Editing a minibinder against a DUF3795 domain-containing protein

Target, a bacterial DUF3795 domain-containing protein: MEEKLVLTAPCGLDCFNCELYAKNLTEKLAGLIHEKIGIPEKEIPCRGCRQQDGNHFHLGSEGCSTLDCVKEKGVDFCFNCDEFPCAYLAPTAEGASKYPHNMKMYNLCRMKKVGMEKWFEEAKEIRKKYFNAKFIVGKGQMD

Starting binder, 87 residues: QPSSKRERRLQRLRELHFMALLALGFSPSPQPRPKKMTKEDVLELYEELLELLEEEDEDFSEEEIEEMAEEVAEFANEVLEEIRKNQ

The two are predicted to dock like this:
């Protein structure tokens, strides 16, 4: 349950696989970030949006409206909301070449379809393809 | 505010290193991660940084900007190497 569930963002990100998550963060990566960007060492490890209220140096300092919404509605994930999929998750043409929104929505739909335990088994491969694959019209992600 | 050219260069490097880190997929809306970041990639980030800050680059010569871009590209490629070791 437990650790992976807490480290799954309400919006569908698998923070337990993130290279900045405290348990995955290497000394070398933390050192590079500290030395070259100037982030204080104590602020570099990420503990996930649920524990940090959507704040980390790579996310900004203003919190996250999506996280606030799920807390107000009393649901654990956006797919638990009667309004899912809602405007916070909607794709936007502006910036679409820079911000592929599909990872969040795909993950949420996948979690709802196959359950959290199956999605936990799939999440690392989904993340790997998201970061490394090319988009092919009609076929989706290709290596 | 930074007062010397050396301090302004260090601050610009920190900003540019941050832009490069974000371009590697550590942003709120991650992009596909490049396999390698070149000096030319970082020069594009430099222009984006100036637009974001609404500044013109009056302090640094073209040669100085290229030197900063080479440093940041090296950083970005070291980050990419570290990420790959953990996959």

The binder meets the target with two helices and a loop. Its first helix lies against a hydrophobic patch formed by target Ile33, Ile37 and Phe57. Its third helix runs along target Thr26, Lys28, Leu29 and Leu32, and the loop after its first helix reaches target Glu19, Leu20, Leu59, Tyr130 and Phe131.

All structures and binding changes here are computed predictions, not observations. Edits always refer to the binder. Each mutant is built from, and compared with, the best design so far, called the reference.

1. Think of R14Y + H17F + V79W + E82D as a predicted downgrade to binding. In the reference, binder His17 hydrogen-bonds to the backbone of target Lys36, which a phenylalanine side chain cannot do, and Val79 rests on target Leu29, where tryptophan may be too large. The mutant has no reliable modelled pose, so these explanations are inferences. The starting design remains the reference.

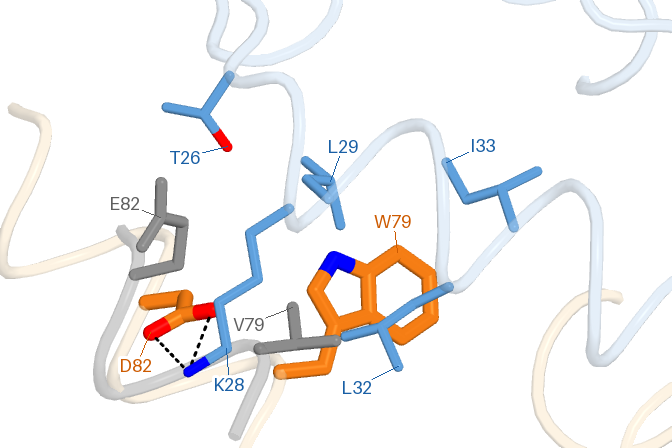
V79W and E82D near target Thr26, Lys28 and Leu29, with old side chains in gray, new ones in orange and target residues in blue. Dashes in these pictures mark polar contacts in a single prediction; some don't hold up in repeat predictions, and the text doesn't count them.

2. R14Q + L22F + R33K + I83T is predicted to be unfavorable for binding. Binder loop residue Arg33 forms a salt bridge with target Glu19 and lies against target Phe131. Lysine keeps the charge but lacks the flat guanidinium group, which may matter. With four edits and an uncertain pose, no single cause can be assigned.

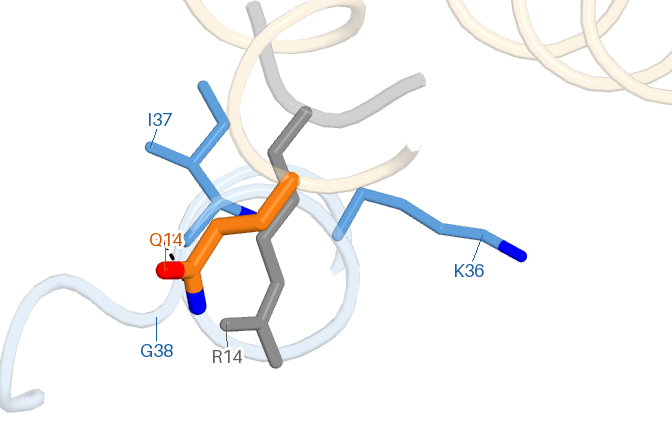
R14Q beside target Lys36, Ile37 and Gly38.

3. In our computational screen, F18M + P28D + P32I + R33E is predicted to weaken binding. The new contacts are unresolved, but the edits remove binder Phe18's ring from target Ile37 and Phe57 and put a charge where binder Pro28 meets target Leu59. Reversing the charge at position 33 probably also repels target Glu19.

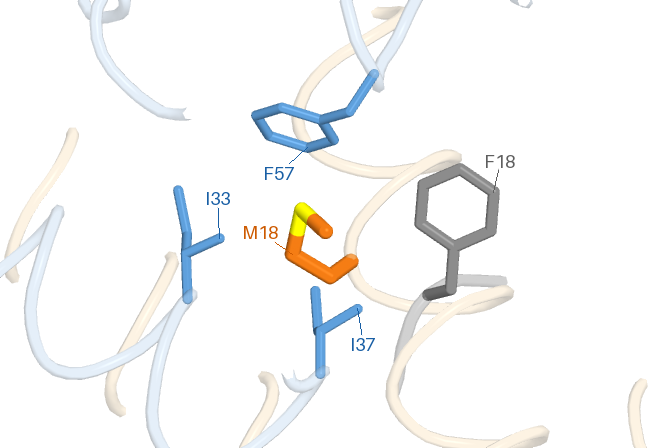
F18M, overlaid on the reference pose, with target Ile33, Ile37 and Phe57.

4. Following L16Q + F26Y + P30T + Q31P, the complex shows impaired predicted binding. Binder Phe26 sits against target Glu19 and Leu20, while Pro30 touches target Tyr130 and hydrogen-bonds to it through the backbone. Threonine could keep that bond but may loosen the loop, though no dependable pose is available to check this.

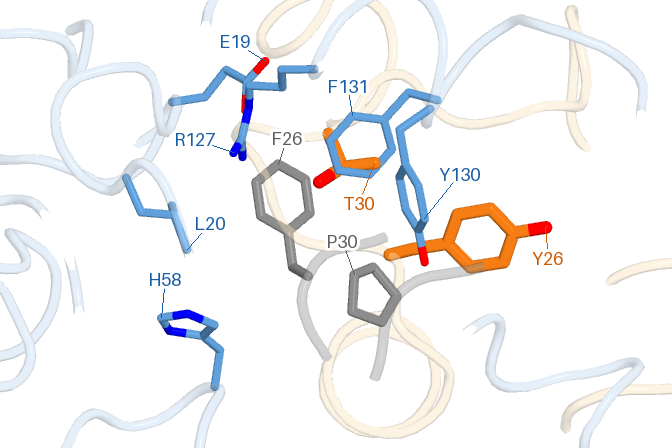
P30T and F26Y, overlaid on the reference pose, with target Glu19, Leu20 and Tyr130.

5. The P32W + R33H mutant's predicted affinity probably sinks below the reference. Binder Pro32 only grazes target Pro100, Tyr130 and Phe131, and the model gives no firm sign that tryptophan adds contact. Histidine, short and mostly uncharged, is unlikely to sustain the salt bridge to target Glu19.

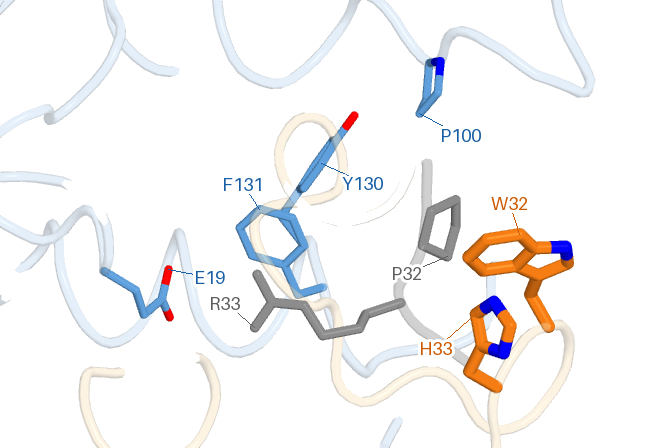
P32W and R33H, overlaid on the reference pose, with target Glu19, Tyr130 and Phe131.

6. Think of E82R + N86H as a predicted step down in binding. Both positions are in the binder's third helix, where Glu82 hydrogen-bonds to target Thr26 and lies beside target Lys28, and Asn86 makes only glancing contact. The mutant's placement is uncertain, but arginine plausibly loses that bond and repels the lysine.

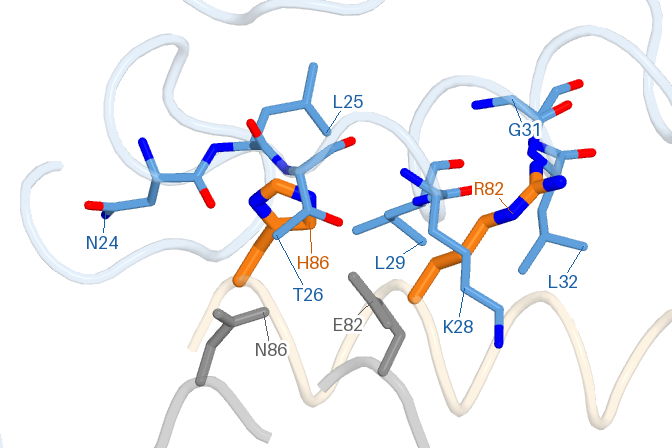
E82R and N86H, overlaid on the reference pose, with target Thr26, Lys28 and Leu29.

7. F26S + F75R + I83T + K85R is unfavorable for predicted binding. Two binder rings disappear: Phe26 from target Glu19 and Leu20, and Phe75 from target Leu32, Lys36 and Ile37. Arg75 would bring positive charge to a largely hydrophobic spot beside a lysine, and Arg85 would still be positive near target Lys28. No clear pose separates these possible costs.

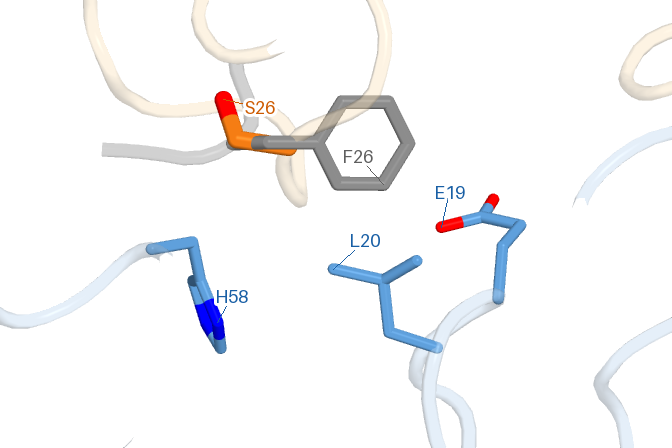
F26S, overlaid on the reference pose, with target Glu19, Leu20 and His58.

8. Our screen predicts that R33M + E82H weakens binding. Methionine cannot form a salt bridge with target Glu19, and histidine removes the negative charge next to target Lys28. Either loss could explain the result, as the mutant's contacts remain unsettled.

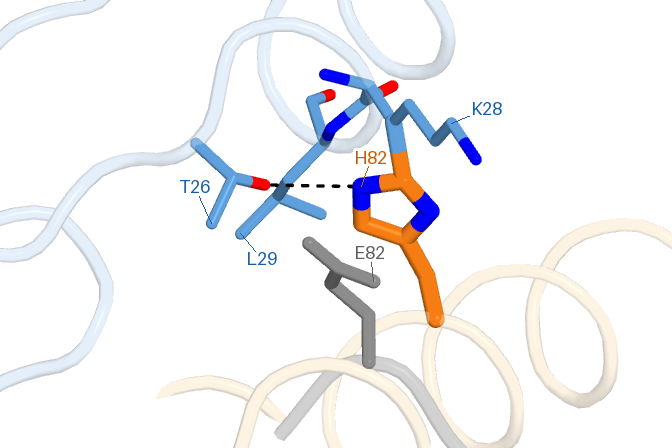
E82H beside target Thr26, Lys28 and Leu29.

9. Following S29L + I83N, the modelled complex shows poorer binding. Binder Ser29 just brushes target Lys98 and Tyr99, and Ile83 leans on target Glu19. Asparagine gives up that nonpolar contact and is a poor helix former, a possible cause that the doubtful pose cannot confirm.

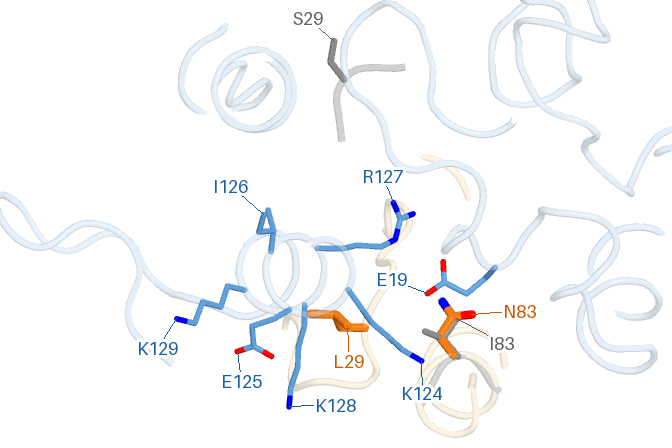
S29L and I83N, overlaid on the reference pose, with target Glu19, Arg127 and Lys128.

10. The S29Q + Q31P mutant's predicted affinity probably stays level with the reference. Both original loop residues only skim the target around Tyr99, so there may be little to lose. The mutant is not placed with confidence, and the edits are not carried forward.

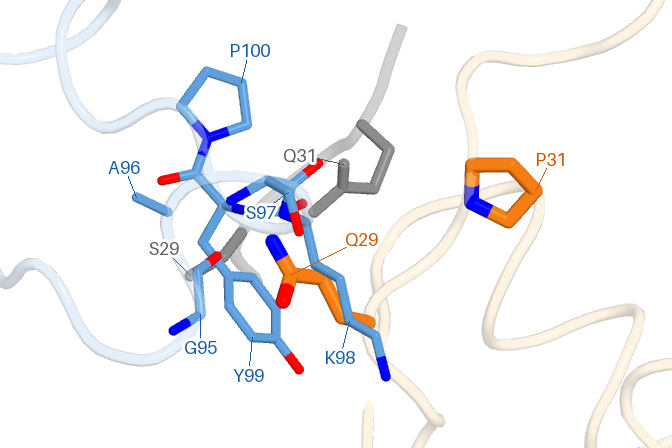
S29Q and Q31P, overlaid on the reference pose, with target Ser97, Lys98 and Tyr99.

11. Think of F75Y + E78M as a downgrade to predicted binding. Binder Phe75 and Glu78 both touch target Leu32. Tyrosine may push a hydroxyl into nonpolar surroundings, and methionine removes an acid from the helix facing target Lys28 and Lys36. Without a trustworthy pose, the cause stays open.

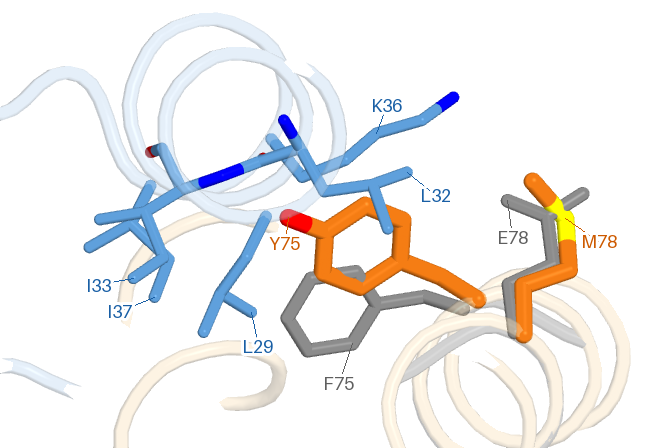
F75Y and E78M, overlaid on the reference pose, with target Leu32, Lys36 and Ile37.

12. F18P + P30G + E78R + E82K is computed to be unfavorable for binding. Proline removes the ring that covers target Ile37 and Phe57 and probably distorts the binder's first helix, while glycine makes the loop more flexible at target Tyr130. Two acids also become bases near target Lys28. The model finds no convincing arrangement for this combination.

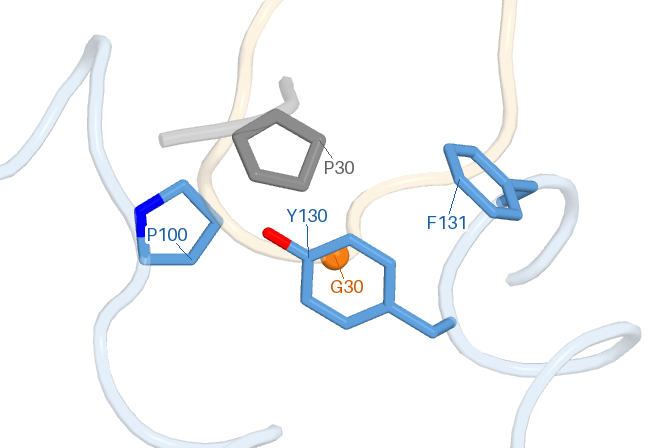
P30G, overlaid on the reference pose, with target Pro100, Tyr130 and Phe131.

13. In our screen, F26I + E82Y is predicted to weaken binding. Isoleucine keeps position 26 hydrophobic but may not match the flat ring's fit against target Glu19 and Leu20. Tyrosine replaces the carboxylate at target Thr26 with a bulky neutral group. Neither new side chain has well-defined contacts.

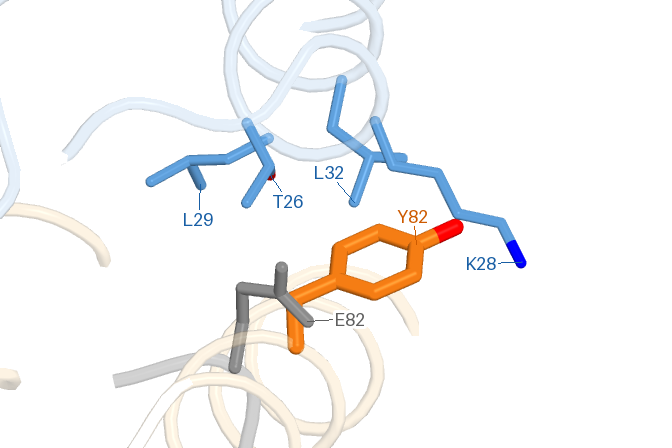
E82Y beside target Thr26, Lys28 and Leu29.

14. Following L22I + F26Y + R33E + E78K, the complex shows reduced predicted binding. Binder Leu22 has only marginal contact with target His58, so the charge reversals are likelier suspects, particularly an acid facing target Glu19. The pose is again uncertain, and the added hydroxyl at position 26 cannot be judged separately.

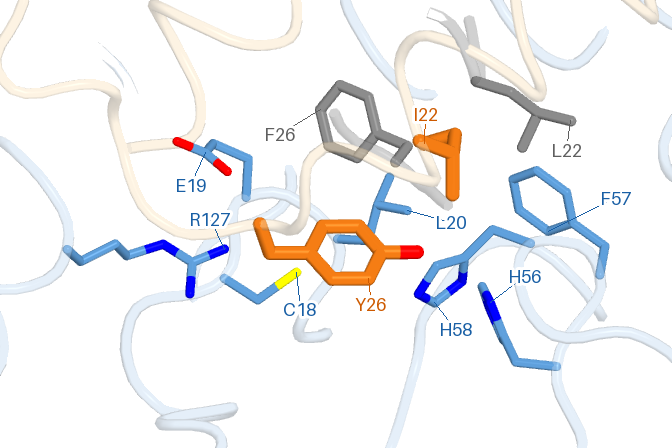
F26Y and L22I, overlaid on the reference pose, with target Glu19, Leu20 and His58.

15. The S29F + V79Y mutant's predicted affinity probably falls below the reference. Binder Val79 fits against target Leu29, and tyrosine, like tryptophan in mutant 1, may crowd it. The model cannot place this mutant securely, so the new ring in the loop could equally contribute.

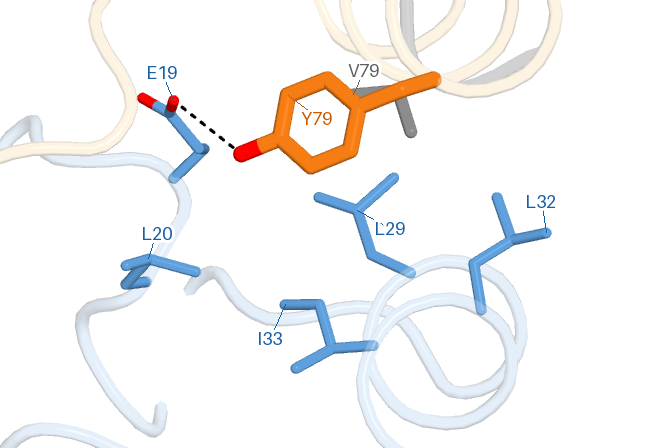
V79Y beside target Leu29, Leu32 and Ile33.

16. Think of F75V + V79T as a predicted setback for binding. Valine offers less surface than Phe75 to target Leu32, Lys36 and Ile37. Threonine matches Val79 in shape but brings a hydroxyl toward target Leu29. Although the new contacts are unclear, the result suggests that this face needs hydrophobic cover.

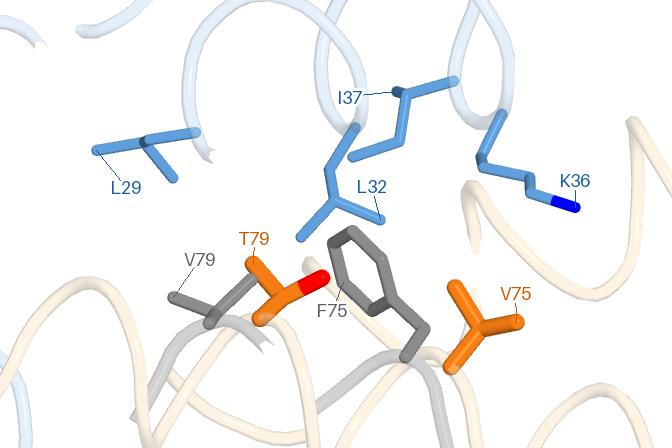
F75V and V79T beside target Leu29, Leu32 and Ile37.

17. R14Q + S29Q + Q31P + I83V is predicted to be favorable for binding. Binder Gln14 retains the contact with target Ile37, and Val83 the one with target Glu19. In the loop, Pro31 settles against target Tyr99, Gln29 lightly reaches target Tyr99 and Lys104, and the backbone of unedited Pro28 gains a hydrogen bond to that lysine. The loop pair alone was about neutral in mutant 10, so the gain appears to need R14Q, I83V or both. All four edits enter the new reference.

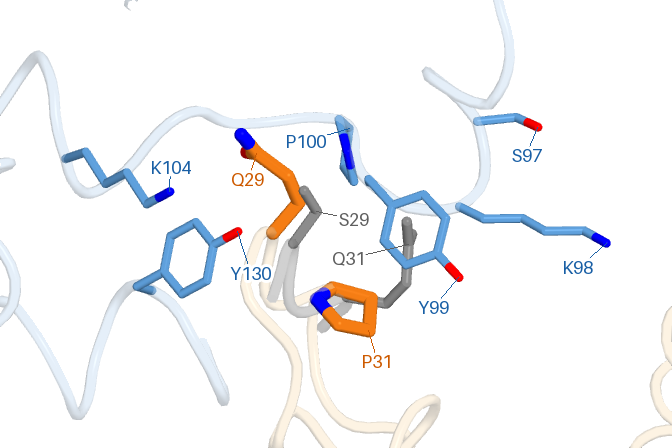
Q31P and S29Q beside target Tyr99, Lys104 and Tyr130.

18. Our screen predicts that H17Y + Q29F + P30L + V83N greatly weakens binding. The edits replace binder His17, which bonds to the backbone of target Lys36, and Pro30, which rests on target Tyr130 and Phe131. They also remove the amide near target Lys104 and the nonpolar contact with target Glu19. No reliable pose emerges to apportion the loss, and mutant 17 remains the reference.

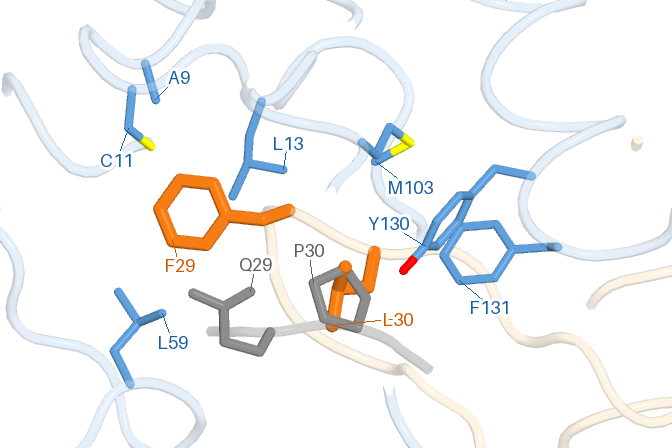
Q29F and P30L, overlaid on the reference pose, with target Leu13, Tyr130 and Phe131.

19. Following L53N + E82D, the complex shows greatly improved predicted binding. The shorter Asp82 keeps the hydrogen bond to target Thr26 and the contact with target Lys28 but leaves target Leu29, and binder Lys85 no longer sits close to the like-charged Lys28. In the loop, Gln29 now hydrogen-bonds to target Lys104, Pro30 trades packing on target Tyr130 for target Leu13, and Pro32 takes up Tyr130. Position 53, in the second helix, has no lasting target contact before or after, so any effect is presumably indirect. E82D also appeared in the weaker mutant 1, and neither edit can be credited alone. Both are kept.

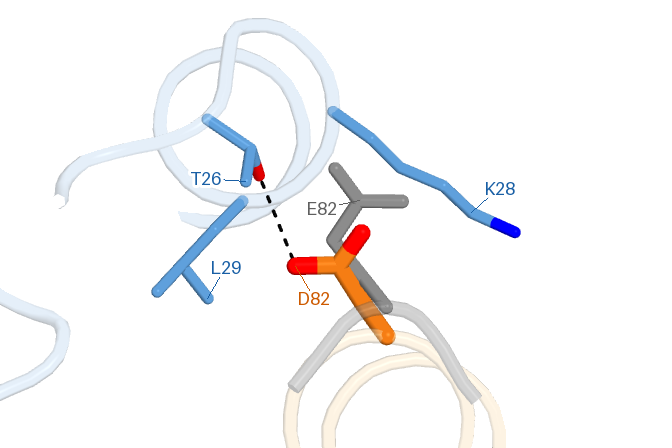
E82D beside target Thr26, Lys28 and Leu29.

Mutant 19 is the best design overall, with a confidently modelled interface and far better predicted binding than the start. It carries R14Q + S29Q + Q31P + L53N + E82D + I83V.

Final binder: QPSSKRERRLQRLQELHFMALLALGFSPQPPPRPKKMTKEDVLELYEELLELNEEEDEDFSEEEIEEMAEEVAEFANEVLEDVRKNQ

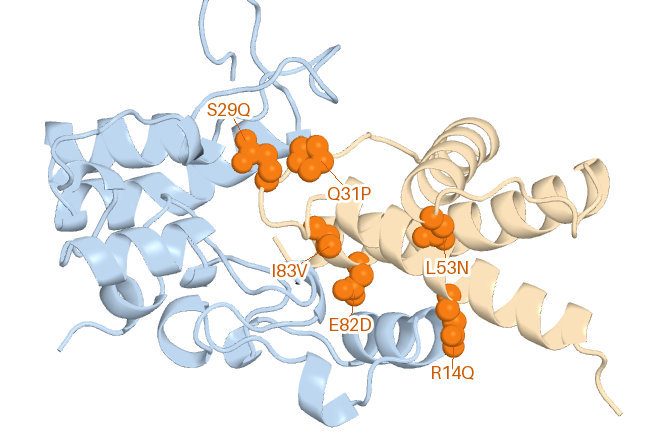
The whole final complex, with the target in pale blue, the binder in pale orange and side chains that differ from the start as orange spheres.

The predictions favor hydrophobic cover on the target's helices: binder Phe18 and Leu21 over the Ile33, Ile37 and Phe57 patch, Phe75 on target Leu32 and Lys36, and a compact valine at 79 on target Leu29. Around these, they favor His17 bonding to the backbone of target Lys36, a short acid at 82 for target Thr26 and Lys28, and a small nonpolar residue at 83 against target Glu19.

In the binder's loop, the favored design has Phe26 on target Glu19 and Leu20, and prolines at 28, 30 and 32 against target Leu59, Leu13, Phe131, Tyr99 and Tyr130. Gln29 hydrogen-bonds to target His101 and Lys104. Arg33 pairs with target Glu19 and makes a backbone bond with target Phe131, despite lying near positive target Arg127.

The predictions disfavor mutants that replace Arg33 or Pro30, alter the phenylalanines at 18, 26 or 75, put large rings at 79, make 79 or 83 polar, or remove the acids at 78 and 82. Every mutant combines several edits, so these preferences are inferred patterns rather than isolated effects.